The binding site on bL17, a protein of the bacterial large ribosomal subunit, poses a problem of mixed chemistry. Positively charged arginine and lysine side chains lie among aromatic and aliphatic ones, spread over helices, strands and loops. A partner has to cover the nonpolar patches without stranding the charges beside them.

Target sequence: MEHHKKFRKFGRTADYRKAFVWNLTRSLLLHGRIKTTATRAKEIRSFAEKMITRAKRDTLANRRLMLEKFDAKTVKKLFSEIAPLYKERPGGYTRILKWGNRKNDAAAVSIIELVK

Starting design, a 76-residue minibinder: GYSPEELKEIRADAVSMAENMKEAGDYTPEEIIRSKAFPEQDKITPEQIEKFAAELKEKGEEAIESIADELLKLLQ

Modelled complex:
Amino acid sequence: MEHHKKFRKFGRTADYRKAFVWNLTRSLLLHGRIKTTATRAKEIRSFAEKMITRAKRDTLANRRLMLEKFDAKTVKKLFSEIAPLYKERPGGYTRILKWGNRKNDAAAVSIIELVK
Amino acid sequence: GYSPEELKEIRADAVSMAENMKEAGDYTPEEIIRSKAFPEQDKITPEQIEKFAAELKEKGEEAIESIADELLKLLQ
């Protein structure tokens, strides 16, 4: 049954959304701020804060967990640079700022950034 | 298929992701064009990638929305 290719394609909406959220989270961690839709900013915030909280415990097991989703550069930055900034903070590592609506598609755009 | 609301959301996500990836500077033109926000990634042809990569190099971020609109047709 060589036609199973279309089942893989049709079952992918949730999978592509997960990959999208991971890629935006990577961008936030690497660059400290990103611009995206308001809906995605909220999803990214939850995910990024969970990742930062886990990265405060710098263990081989936690590094391996992060490498399942992120590249080595991102994981190194997360554990070596980002998580130590928040060692004494129990949460609230990000903030979301409303930017406005994109003119061409009227999308509600927000900035999400790491808090200093 | 995708509803009109889903298509609007996909476009908004794809434009935002491509803009962030372009600004970051550590993504290939193909990665930026795909943005990872477009379902049906296998419908994007090598010829389209080559064309859009050239447009992205020439026009920069100005090309991103027009590229997204062209790729959105693949979902319709």

All structures and binding effects here are computed, and only experiments could confirm them.

At the start, the binder's first helix supplies most of the contacts, running from target Y16 and F20 to target K35 and R102. Each round mutates the best design so far, called the reference, and is compared with it.

## Round 1: S35D and F38T

The binder mutations S35D and F38T are predicted to weaken binding. Neither loop residue has a steady target contact beforehand, and the variant cannot be placed reliably, so contacts do not explain the loss. Replacing a large aromatic side chain might disturb the loop itself. The starting design remains the reference.

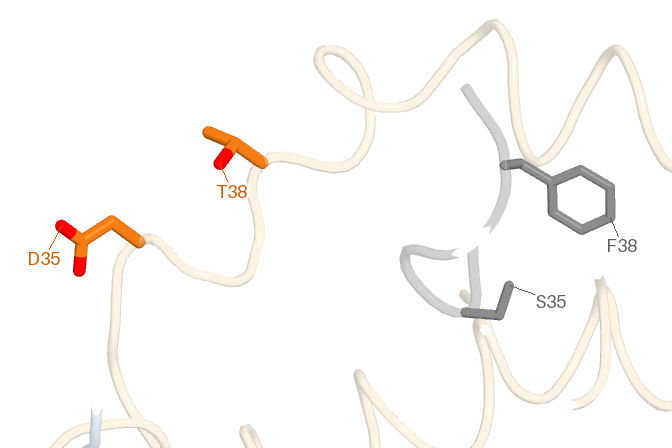
S35D and F38T, overlaid on the earlier pose with no target residue near enough to draw, in the close-up colours of gray for old side chains, orange for new and blue for the target. Here and below, any dashes link polar atoms that lie close in one sampled model; the description keeps to bonds found in a majority of the models.

## Round 2: N20Y and E65L

With N20Y and E65L, the modelled interface deteriorates. In the reference, binder N20 lies against target I34 and hydrogen bonds to the backbone of target K35, while binder E65 hydrogen bonds to target N104. The variant has no dependable pose. Tyrosine is much bulkier than asparagine and leucine's side chain cannot hydrogen bond, so either could be responsible. Both are dropped.

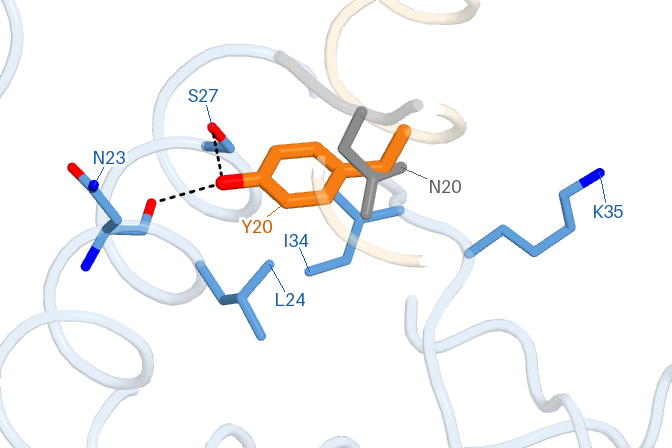
N20Y with target N23, L24, I34 and K35.

## Round 3: M17F

M17F leaves predicted binding essentially unchanged. Binder M17 rests against target F20 and N23, and phenylalanine keeps those contacts while also reaching target L24. There appears to be room for a flat ring, but it brings no clear benefit, and methionine stays.

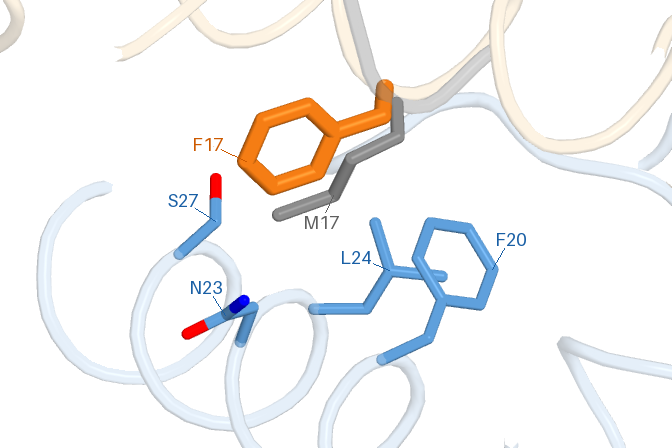
M17F beside target F20, N23 and L24.

## Round 4: R11M and A37G

Together, R11M and A37G are predicted to destabilize the complex. Binder R11 has no steady partner and binder A37 only grazes target Y16 and F20. With no trustworthy pose for the variant, these sparse contacts say little, although glycine could loosen the loop. The reference stands.

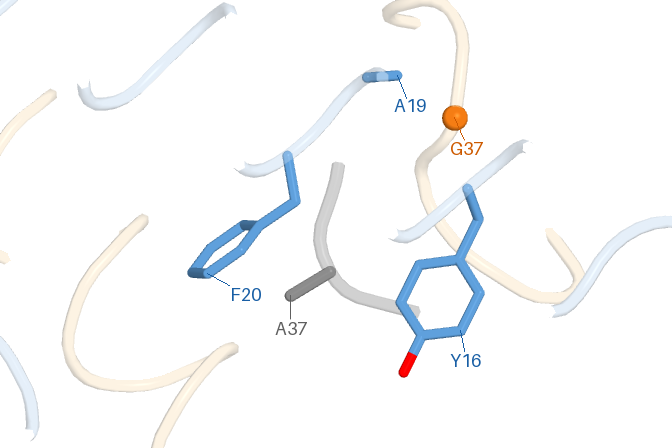
A37G, overlaid on the earlier pose, near target Y16, A19 and F20.

## Round 5: E9K and M17L

The pair E9K and M17L is predicted to weaken binding, and no clear binding mode emerges. Binder E9 forms salt bridges with target R17 and R40, so lysine would put a positive charge beside arginines. Repulsion is plausible, but leucine also reshapes the side chain facing target F20 and N23, and the effects cannot be separated. Neither is kept.

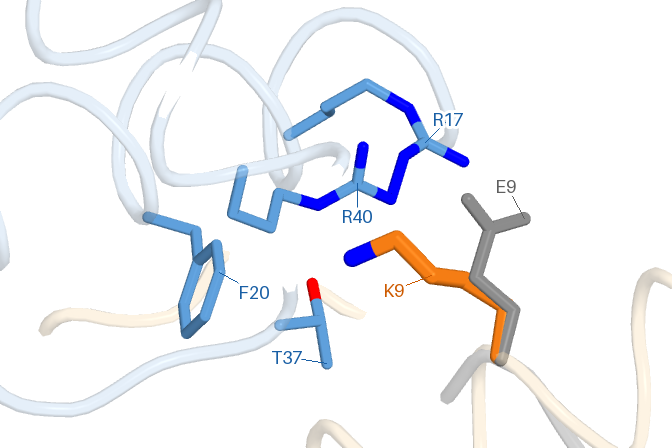
E9K, overlaid on the earlier pose, with target R17, F20 and R40.

## Round 6: S16N and E19G

S16N and E19G are predicted to strengthen binding. Binder N16 keeps serine's contact with target T36 and hydrogen bond to target R102, and extends to target K35. Binder E19 only brushed target K35 and R102, so glycine gives up little.

The pose shifts: binder N20 now also meets target K35, and binder F38 gains a backbone hydrogen bond with target Y16, while binder E9 and D13 lose packing against target R40. The gain may lie in this repositioning and belongs to the pair, which enters the reference.

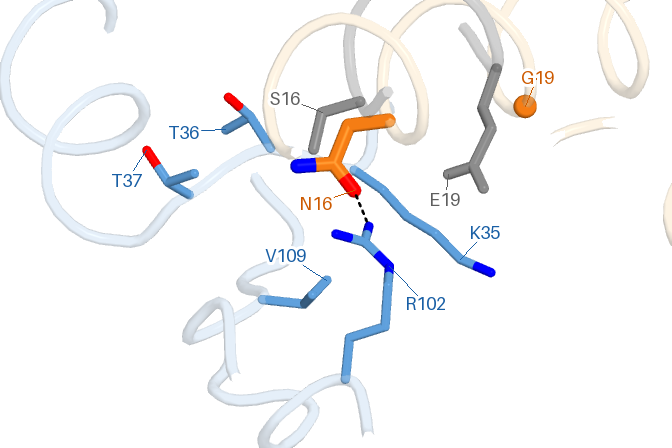
S16N and E19G near target K35, T36 and R102.

## Round 7: M17L and S35D

Combining M17L with S35D makes the modelled interface deteriorate sharply. Binder M17 lies across target F20, N23 and L24 in this reference, whereas binder S35 has no steady contact. The variant lacks a credible pose. Position 17 is the more direct suspect, though the pairing cannot establish that, and both mutations are discarded.

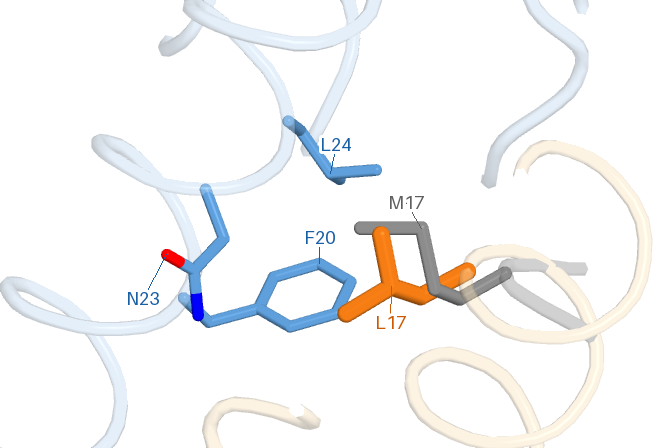
M17L with target F20, N23 and L24.

## Round 8: M17L

On its own, M17L is predicted to destabilize the complex severely, enough to account for round 7. Methionine's fit against target F20, N23 and L24 gives way to an unresolved pose. Since phenylalanine was tolerated in round 3, the position probably needs reach and a slender or flat shape, which the shorter, forked leucine lacks. M17 is retained.

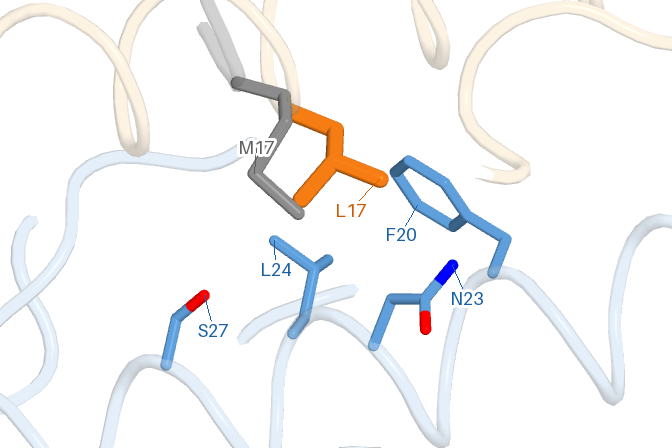
M17L facing target F20, N23, L24 and S27.

## Round 9: N16S and K36A

A large weakening of binding is predicted for N16S with K36A. Binder N16 contacts target K35, T36 and R102, and binder K36 leans against target N23. Both mutations shorten an interface side chain, which may remove support in separate places, but the variant's placement is too uncertain to tell. The reference holds.

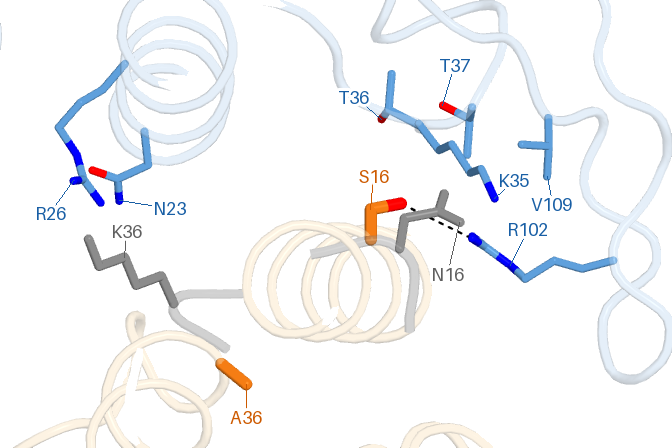
N16S and K36A with target N23, K35, T36 and R102.

## Round 10: Y2F and F38T

Y2F plus F38T is predicted to destabilize the complex greatly, leaving no reliable pose. Binder Y2 only skims target R12, and binder F38 has a backbone hydrogen bond with target Y16. Threonine could in principle keep such a bond, so any harm from it may come through loop shape. F38T also featured in round 1, again with a partner. Neither mutation carries forward.

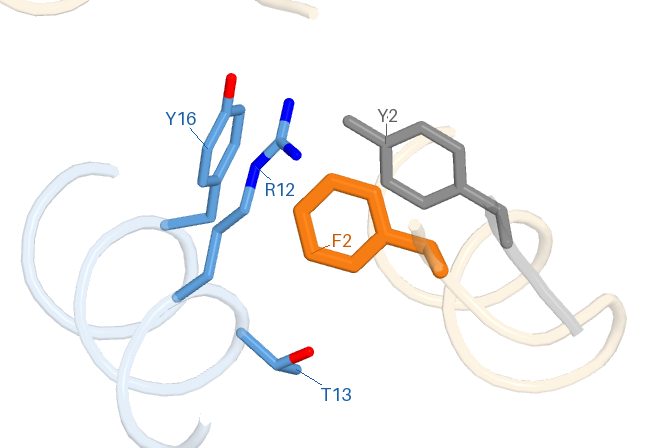
Y2F near target R12, T13 and Y16.

## Round 11: G19E and E65D

The modelled interface deteriorates badly with G19E and E65D, and the binder finds no convincing position. Binder G19 has no steady contact, while binder E65 hydrogen bonds to target N104. Aspartate keeps the charge but may be too short to reach, and restoring glutamate at 19 may oppose the shift of round 6. Both are set aside.

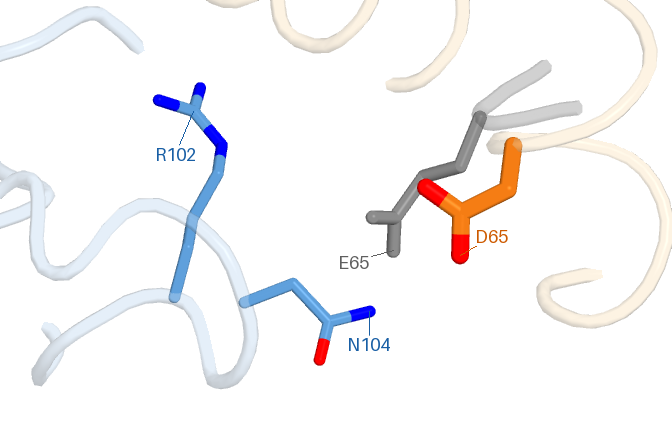
E65D beside target R102 and N104.

## Round 12: N16S

N16S alone is predicted to weaken binding. Serine preserves the contacts with target T36 and R102 but no longer reaches target K35, and a new backbone hydrogen bond between binder A12 and target R102 evidently does not compensate. The loss is milder than in round 9, which suggests that K36A added harm there. N16 stays.

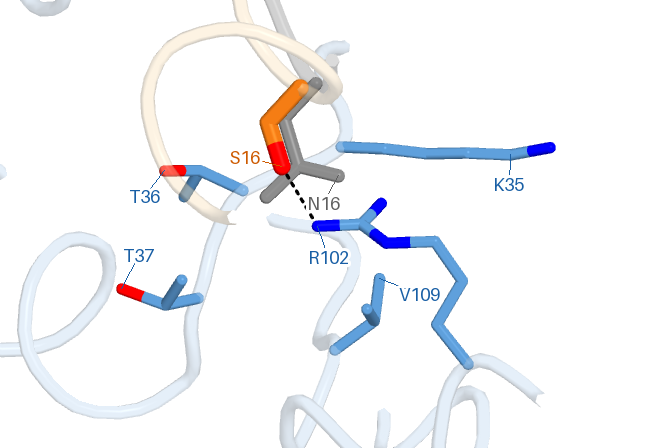
N16S with target K35, T36 and R102.

## Round 13: Y2F and A14M

With Y2F and A14M, the modelled interface improves. Where tyrosine only skimmed target R12, binder F2 settles against target R12, T13 and Y16; losing the hydroxyl may let the ring sit closer. Binder M14 lightly touches target F20, whereas alanine had no steady contact.

Binder E6 gains a hydrogen bond to target T13, and binder E23 a salt bridge to target K35. Binder E9 loses its bridge to target R40, and binder R11 and A37 lose contact with target D105 and F20, respectively. The mutations share the credit and join the reference, casting further suspicion on F38T in round 10.

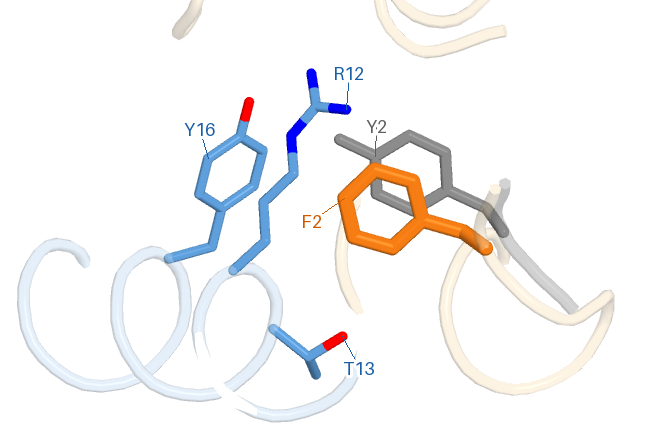
Y2F with target R12, T13 and Y16.

## Round 14: I10L and Y27F

I10L and Y27F are predicted to weaken binding drastically. Binder I10 sits against target Y16, and binder Y27 against target H31. Moving a branch point and removing a hydroxyl look conservative, yet the variant has no well-defined pose. Either contact may depend on such details. The reference is unchanged.

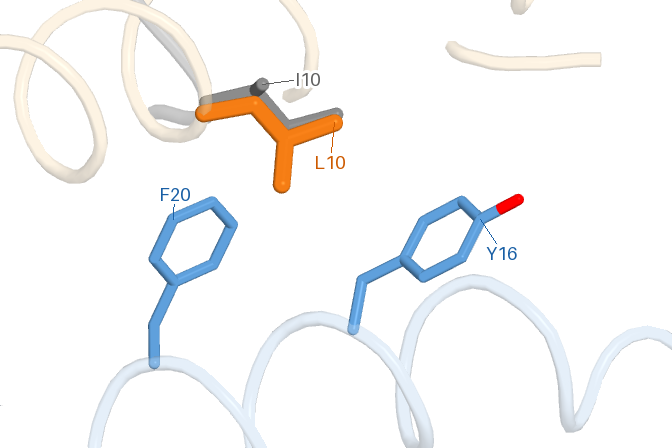
I10L next to target Y16 and F20.

## Round 15: N16S and P39A

Pairing N16S with P39A is predicted to destabilize the complex. Serine again gives up target K35. Binder P39 covers target Y16 and F20, and alanine holds neither, probably because it lacks proline's nonpolar, loop-stiffening ring. Binder M14 and A37 move against target F20, but binder M17 loses target L24 and binder E23 loses its bridge to target K35. The pair is not adopted.

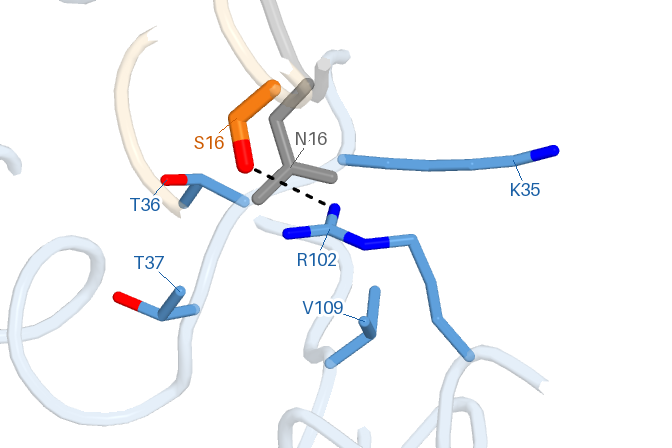
N16S near target K35, T36 and R102.

## Round 16: F2L and K36L

After F2L and K36L, the modelled interface deteriorates markedly. Binder L2 only grazes target Y16 and R17, seemingly too small to replace the ring against target R12, T13 and Y16. Binder L36 trades lysine's packing against target N23 for a backbone hydrogen bond.

The pose shifts, restoring the bridge from binder E9 to target R40 but breaking binder E6's hydrogen bond to target T13, binder E23's bridge to target K35 and binder P39's contact with target Y16. Both mutations are left behind.

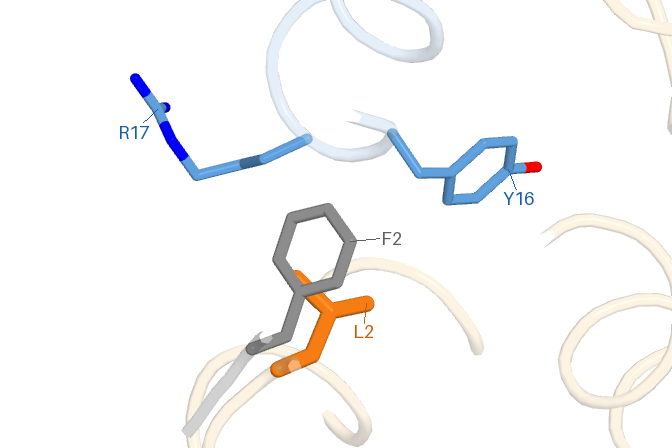
F2L, with the old binder overlaid on the new pose, near target Y16 and R17.

## Round 17: N16S

Made alone in the current reference, N16S is predicted to strengthen binding. Serine holds target T36 and R102 and releases target K35, as in round 12. This time, binder E9 regains its salt bridge to target R40 and binder E23 adds one to target R33. With F2 and M14 present, the smaller side chain may let the helix seat these charges better. N16S is kept, and the result points to P39A as the liability in round 15.

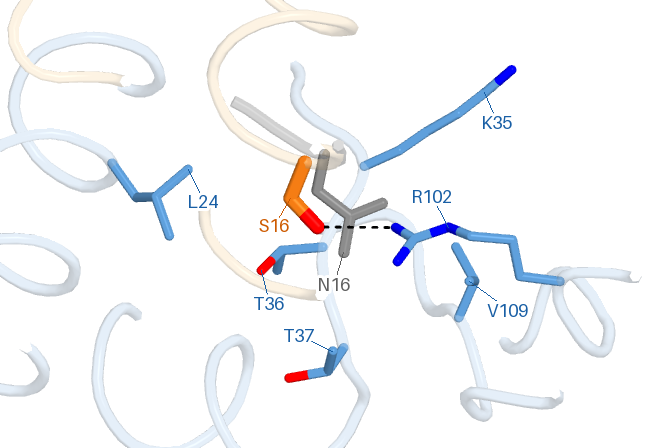
N16S among target L24, K35, T36 and R102.

## The resulting design

The round 17 variant is the best overall, with a confidently modelled interface and far stronger predicted binding than the start. Position 16 has returned to serine, so the net mutations are Y2F, A14M and E19G.

Final sequence: GFSPEELKEIRADMVSMAGNMKEAGDYTPEEIIRSKAFPEQDKITPEQIEKFAAELKEKGEEAIESIADELLKLLQ

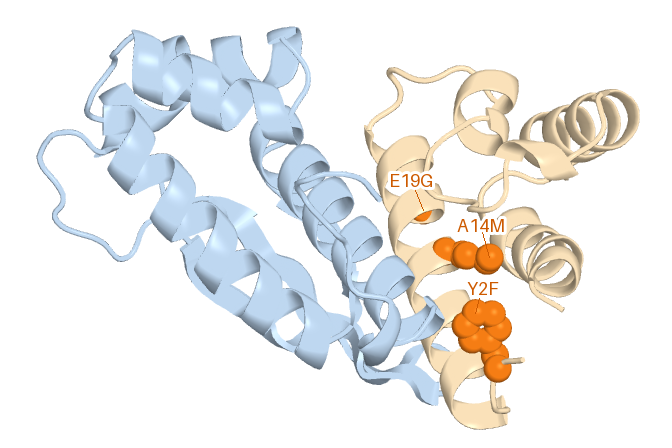
The whole final complex, with the target pale blue, the binder pale orange and side chains that differ from the start as orange spheres.

## What this target wants

The predictions favor a helix that combines shaped nonpolar contacts with acidic side chains. Binder I10, M17 and P39 cover the patch around target Y16 and F20, and binder F2 meets target R12 and T13. Position 17 accepts methionine or phenylalanine. Binder E9 and D13 pair with target R40, E9 also with target R17, binder E23 with target R33 and K35, and binder E40 with target R12.

Hydrogen bonds run from binder S16 to target R102, binder N20 to the target K35 backbone and binder E65 to target N104. Position 16 suits a small polar residue, with the choice of serine or asparagine depending on the surrounding sequence. M14 and G19 accompany predicted gains, though each arrived with a partner.

The clearest mutation to avoid is M17L, followed by the alanine replacements of binder P39 and K36. Evidence from paired mutations also argues for caution over reversing the charge at 9, removing the ring at 2 or 38, and altering I10, N20, Y27 or E65, even conservatively.